# Shaping a minibinder against a lipocalin-like protein

The target is a lipocalin-like domain-containing protein from Flavobacterium.

Target sequence: MKSKILLLMLIFILFSCKKRDELGLTNPKKKWVYYDSDNKFDKDSSEFITYLKFDNNGKCVNYFFNGNQYNAYMEWEFTKSDSILKISDNKFLITKIYNDSILMKDLKYNRKVKFLNWNILEK

Starting binder sequence: MDEKEKKALELFEEMKEKVLATDDESEQRKAVKEFLEEAGKVLSGGDPFKAQRIVVAYLKSFDHPVVQRLVKLLPILQ

Folding the sequences together gives this model.
Amino acid sequence: MKSKILLLMLIFILFSCKKRDELGLTNPKKKWVYYDSDNKFDKDSSEFITYLKFDNNGKCVNYFFNGNQYNAYMEWEFTKSDSILKISDNKFLITKIYNDSILMKDLKYNRKVKFLNWNILEK
Amino acid sequence: MDEKEKKALELFEEMKEKVLATDDESEQRKAVKEFLEEAGKVLSGGDPFKAQRIVVAYLKSFDHPVVQRLVKLLPILQ
Repeated sequence: MKSKILLLMLIFILFSCKKRDELGLTNPKKKWVYYDSDNKFDKDSSEFITYLKFDNNGKCVNYFFNGNQYNAYMEWEFTKSDSILKISDNKFLITKIYNDSILMKDLKYNRKVKFLNWNILEK
Repeated sequence: MDEKEKKALELFEEMKEKVLATDDESEQRKAVKEFLEEAGKVLSGGDPFKAQRIVVAYLKSFDHPVVQRLVKLLPILQ
């Protein structure tokens, strides 16, 4: 059982390394909420927040939770060699990568920030 | 200030008028939501991180208890 789990994880890692998305951002089931504070998430705030969706074509879009588009598409790119995620003219230094969270430093504003997958914020 | 910021300021002033015109918290929350949506669209220009920081800064400047409670719920607060 553990060896089958390790094999599946290894296959997933290899498949992810062959895609542009080493961060797991393009998973269609994930909605990435941007945080740059220690504010505690409250599910009743969902009507006031937005989330990002990333695609494999280097595009991303920000949406309100009702599904309406917040802005036009932006371009994104991750450069593994320097661990820099670019979204439009914003640069983020990636520091930690987890399945449902990505810790980084916003280099434009010099702040610790993160992307959290909405699914772990929802109860 | 540029035209996008001027429009966002107009939307912020309209939101403040709506919030002050009622004691109904549900209507006050609706006014804030409308401001966030419309000002966010006006300011974003493809950079939602900057747009969100600007609209949160506007909301933080409005000393109203309902608005300040909503600001504390937002993921961007600095």

All structures and binding outcomes here are computed predictions, not measurements.

## The binder's helices and connecting loop

The binder substitution L73K is likely to benefit binding relative to the starting design. In helix 4, Leu73 lies against target Asp42 and Ser45, whereas Lys73 stays against Asp42 and forms a salt bridge with it. Binder Ser44 also gains a hydrogen bond to the backbone of target Tyr70. A polar side chain may suit the acidic spot better than leucine does. This candidate becomes the baseline, the best design so far and the basis for further substitutions.

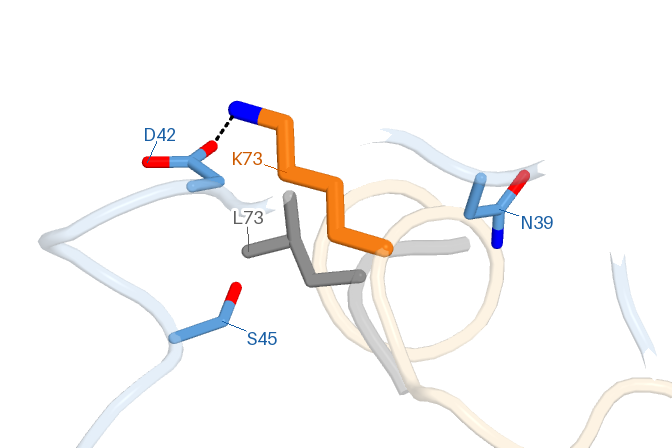
L73K, with the old side chain in gray, the new one in orange, and target Asn39, Asp42 and Ser45 in blue. The close-ups each come from a single predicted structure, whose polar contacts are dashed; some don't hold up in repeat predictions, and the text doesn't count them.

Under G46L, the interface is predicted to become weaker. The backbone of Gly46, in a binder loop, hydrogen-bonds to target Ser88, while Leu46 finds no lasting partner. Binder Ser44 also loses its hold on target Tyr70. Glycine may permit a loop shape that leucine disfavors, and it is retained.

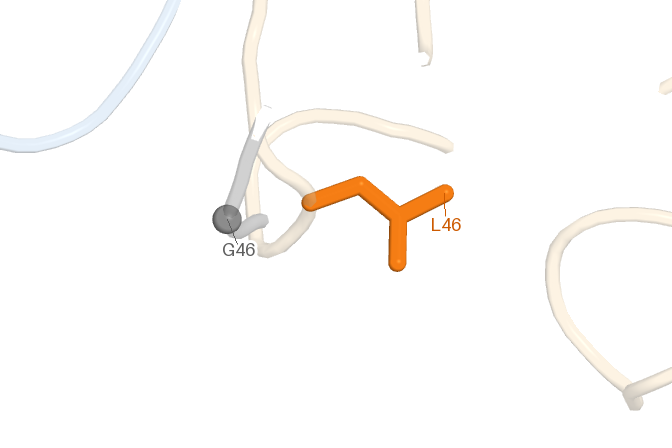
G46L, with no target residue near enough to be drawn.

In this model, R29F appears to leave the binder far worse at binding. Arg29 in helix 2 forms a salt bridge with target Glu47, hydrogen-bonds to the backbone of Asp44 and rests on Phe48. The candidate cannot be placed reliably on the target, perhaps because a phenyl ring offers packing without those polar interactions. Arg29 stays.

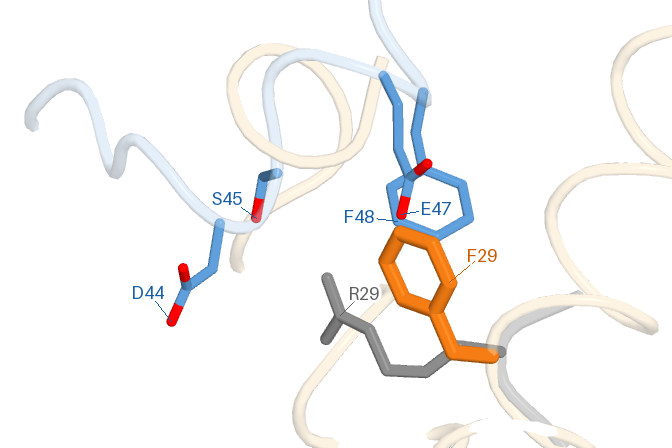
R29F laid onto the baseline pose, beside target Asp44, Ser45, Glu47 and Phe48.

With F49R, affinity is expected to decrease sharply. Phe49 in helix 3 nestles among target Tyr34, Leu52, Ile87, Asn90 and Phe92, but with arginine no dependable bound arrangement emerges. Burying a charge in this largely hydrophobic pocket is probably costly, and the candidate is dropped.

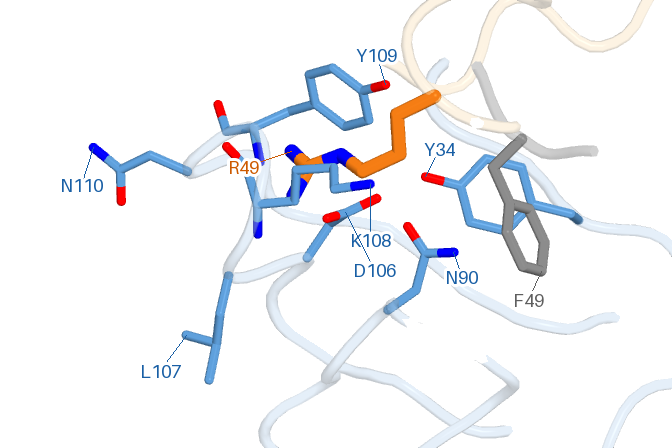
F49R laid onto the baseline pose, with target residues including Tyr34, Asn90, Asp106 and Tyr109.

The modeled complex suggests that R53G greatly loosens binding. Arg53, also in helix 3, hydrogen-bonds to target Tyr34, pairs with Asp36 and leans on Tyr109, despite the nearby positive charge of target Arg111. With glycine, the binder's placement becomes uncertain. Removing the side chain forfeits these interactions and may also destabilize the helix. The baseline stands.

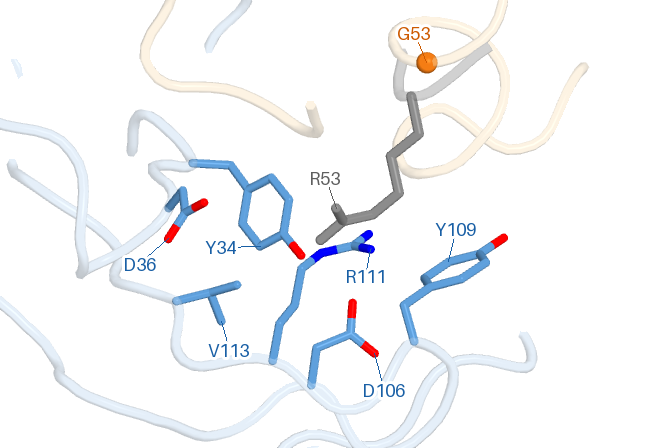
R53G, with target residues including Tyr34, Asp36, Tyr109 and Arg111.

## The target's Tyr70 patch and the flanking loops

G40L is likely to be beneficial for binding relative to the baseline. Gly40 in helix 2 only grazes target Tyr70, whereas Leu40 settles against both Phe64 and Tyr70. Although binder Leu36 loses its packing with target Phe48, the new side chain seems to fill a gap beside the aromatic rings, and leucine also favors a helix. G40L joins the baseline.

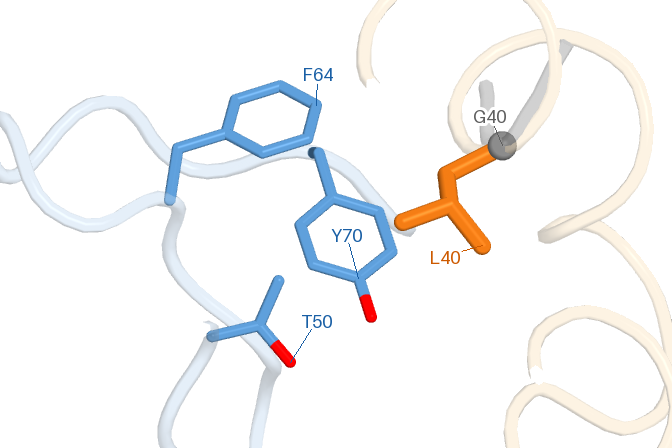
G40L beside target Thr50, Phe64 and Tyr70.

Under P75T, the predicted interface becomes much weaker. Pro75, in the binder's tail, sits against target Val33, Tyr35 and Ile49, while its backbone hydrogen-bonds with Asp36 and Ser37. Thr75 merely brushes target Asp36 and Asn39, and binder Arg53 loses its polar links to target Tyr34, Asp36 and Asp106. The proline ring may hold the tail in a shape that supports the neighboring contacts. Pro75 is kept.

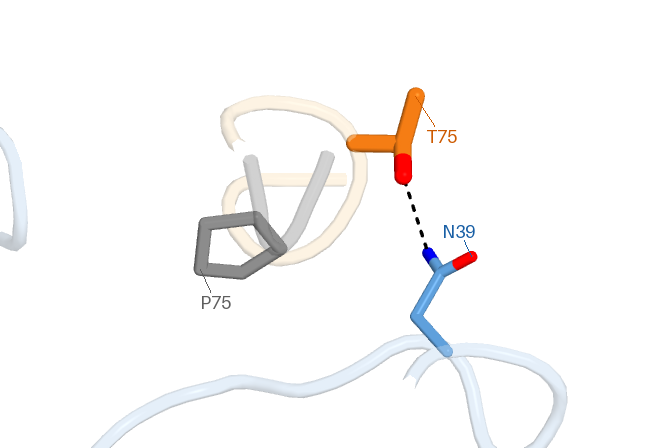
P75T near target Asn39, with the baseline binder laid onto the candidate's pose.

In this model, Q52L appears to make the binder better at binding. Gln52 in helix 3 hydrogen-bonds to target Thr50 and Tyr70, while the leucine makes only light contact with these and Tyr34. The contacts do not explain the gain, though leucine may be cheaper to remove from water. Q52L is carried forward.

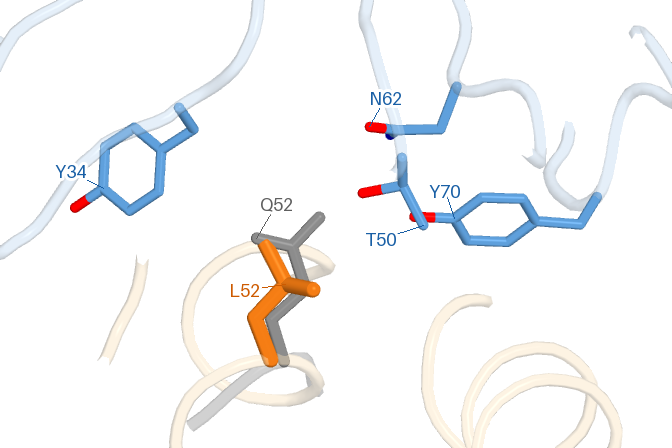
Q52L among target Tyr34, Thr50, Asn62 and Tyr70.

With D47L, predicted affinity falls steeply. Binder Asp47, in the loop before helix 3, hydrogen-bonds to target Asn90 and forms a salt bridge with Lys108. Leu47 can do neither and only skims target Asp89. This polar edge seems to reward a complementary charge, and Asp47 remains.

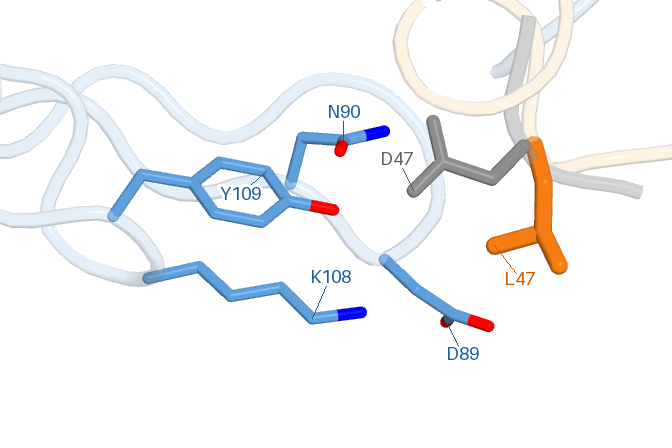
D47L beside target Asp89, Asn90, Lys108 and Tyr109.

The modeled complex suggests that I76L leaves binding essentially unchanged. Either side chain at this tail position lies against target Tyr34 and Asp36, so the site appears indifferent to the difference in branching. The baseline keeps Ile76.

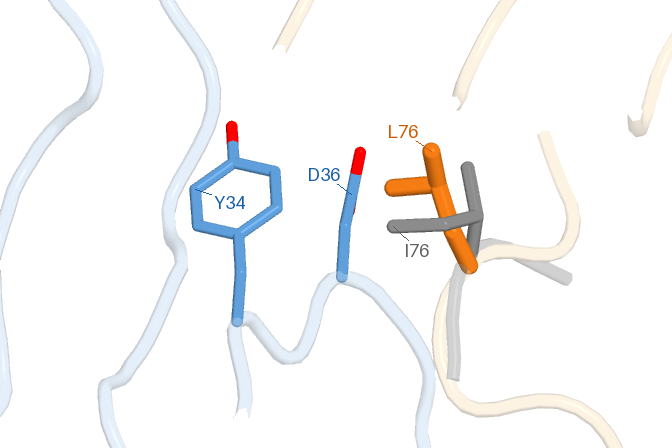
I76L beside target Tyr34 and Asp36.

## Around the target's Phe48 and Phe64

Together, R29N and V32Q are likely to be highly detrimental to binding. In the baseline, both helix 2 residues rest on target Phe48, and Arg29 also reaches the backbone of target Asp44. The candidate has no trustworthy docked position. Asparagine may be too short and glutamine too polar, but their effects cannot be separated. Neither is adopted.

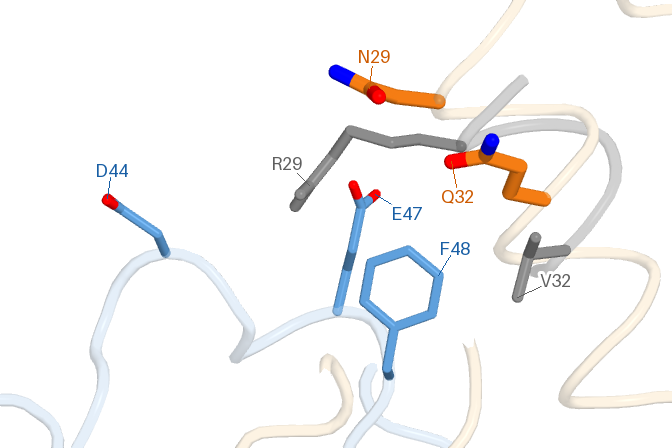
R29N and V32Q laid onto the baseline pose, near target Asp44, Glu47 and Phe48.

Under L40P, the interface is expected to weaken greatly. Pro40 keeps leucine's contact with target Tyr70 but loses Phe64. Along the same helix, binder Lys33, Lys41 and Ser44 lose their packing with target Glu47, Phe64 and Tyr70, respectively. Proline lacks the backbone amide hydrogen that a helix uses, so distortion of helix 2 could explain the spreading losses. Leu40 stays.

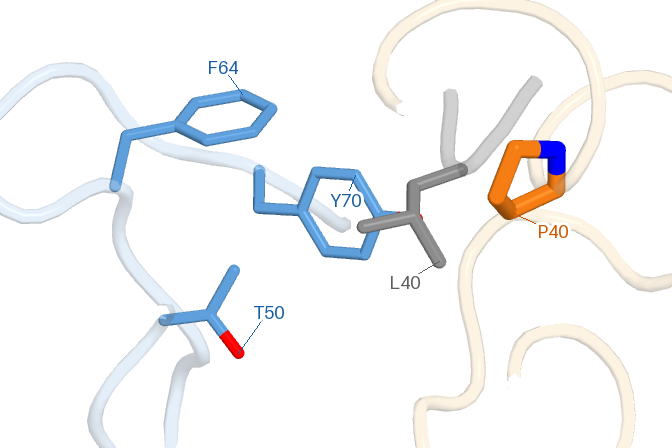
L40P beside target Thr50, Phe64 and Tyr70.

In this model, P48G with L70V appears to leave the binder worse at binding. Pro48, at the start of helix 3, presses against target Met74, whereas Gly48 has only glancing contacts there. Val70 in helix 4 preserves leucine's contact with target Phe48. Binder Asp47 and Arg53 lose their salt bridges to target Lys108 and Asp36. A shift in helix 3 is plausible, though neither substitution is tested alone. Both are set aside.

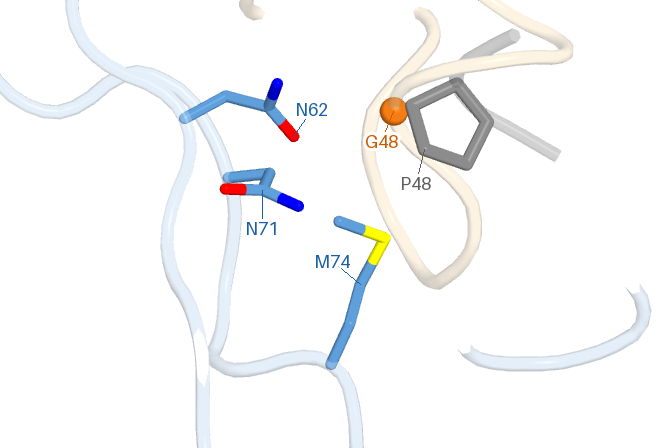
P48G near target Asn62, Asn71 and Met74.

With L36F and K73L together, predicted affinity stays about level. In helix 2, Leu36 scarcely reaches target Phe48, while Phe36 lies against Phe48 and Thr50. Leu73 gives up the salt bridge to target Asp42 but still touches that residue, and adds packing and a backbone hydrogen bond with Ser45. Gains and losses may cancel, and the baseline is unchanged.

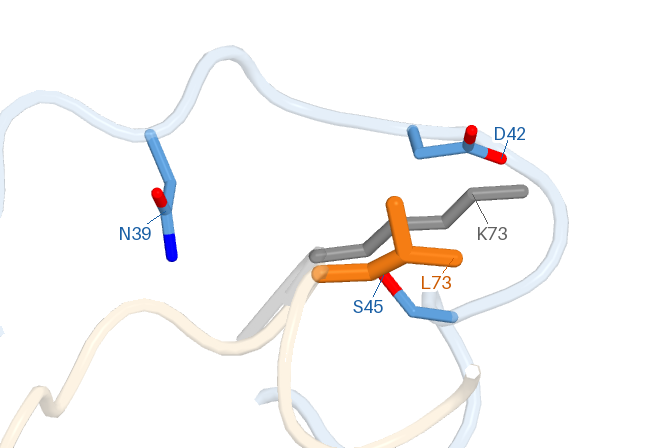
K73L beside target Asn39, Asp42 and Ser45.

## The binder's C-terminal region

The modeled complex suggests that I76W with L77Y tightens binding. Ile76 contacts target Tyr34 and Asp36, whereas Trp76 spreads across Tyr34, Ile49 and Thr50 and hydrogen-bonds to the Tyr34 backbone. Binder Leu52 also settles against target Tyr34. Tyr77, like the leucine before it, only brushes target Asp36, Ser37 and Asn39. The contacts point toward tryptophan's broad ring and hydrogen-bond donor, but the gain can be assigned only to the pair. Both enter the baseline.

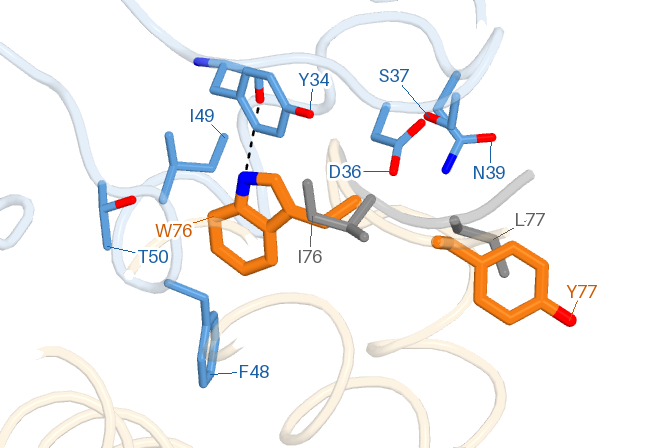
I76W and L77Y, with target residues including Tyr34, Asp36, Ile49 and Thr50.

K73Y is likely to be neutral for binding relative to the baseline. Tyr73 still lies against target Asp42, without lysine's salt bridge. Elsewhere, binder Gln78 gains a hydrogen bond to the backbone of target Asp36, while binder Arg53 loses its salt bridge to that residue. A positive charge at position 73 thus seems dispensable in this setting, though Lys73 is retained.

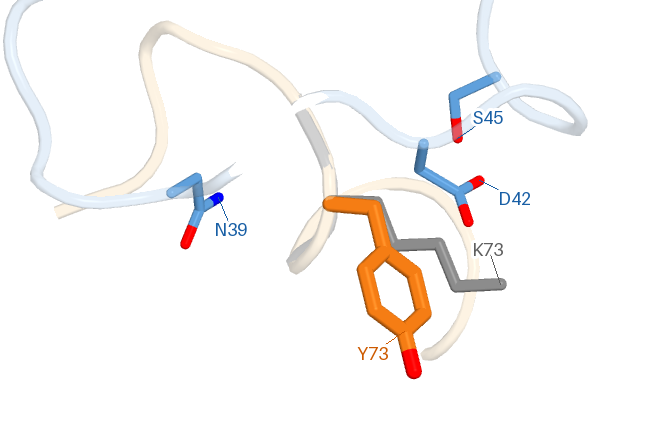
K73Y beside target Asn39, Asp42 and Ser45.

Under Q78N, the interface is predicted to become neither stronger nor weaker. At the binder's C terminus, Gln78 hydrogen-bonds to target Asp36 and touches Arg111. The shorter Asn78 keeps the hydrogen bond and rests against Asp36 instead. Either amide seems to serve, and Gln78 stays.

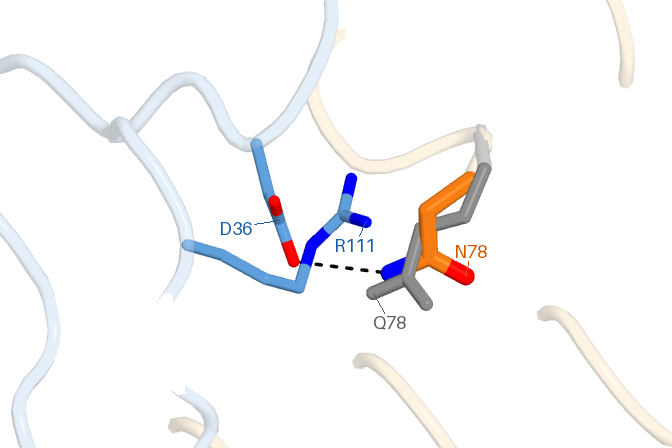
Q78N beside target Asp36 and Arg111.

## The interface as a whole

The best design carries G40L, Q52L, L73K, I76W and L77Y. It is predicted to bind far better than the starting design, and its interface is modeled with confidence.

Final binder sequence: MDEKEKKALELFEEMKEKVLATDDESEQRKAVKEFLEEALKVLSGGDPFKALRIVVAYLKSFDHPVVQRLVKKLPWYQ

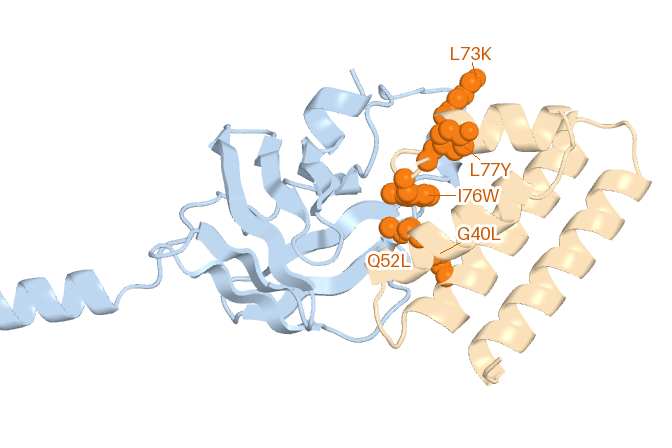
The final complex, with the target in pale blue, the binder in pale orange and side chains that differ from the start as orange spheres.

The predictions favor a binder that covers this target's aromatic and nonpolar surfaces with hydrophobic side chains. Binder Phe49 fills the pocket by target Ile87 and Phe92, binder Leu40 covers target Phe64 and Tyr70, and binder Pro75 seats the tail against target Tyr35. Leucine is preferred over glutamine at binder position 52, and the aromatic Trp76 and Tyr77 are favored as a pair.

Around these contacts, the predictions favor matched charges, with binder Arg29, Asp47 and Arg53 facing target Glu47, Lys108 and Asp36, respectively. Binder position 73 accepts lysine or tyrosine, and position 78 either amide. The models disfavor removing those matched charges, placing arginine in the pocket at binder position 49, putting proline within helix 2 at position 40, or replacing Gly46 with leucine or Pro75 with threonine. They also disfavor trimming binder Pro48 and Leu70 together.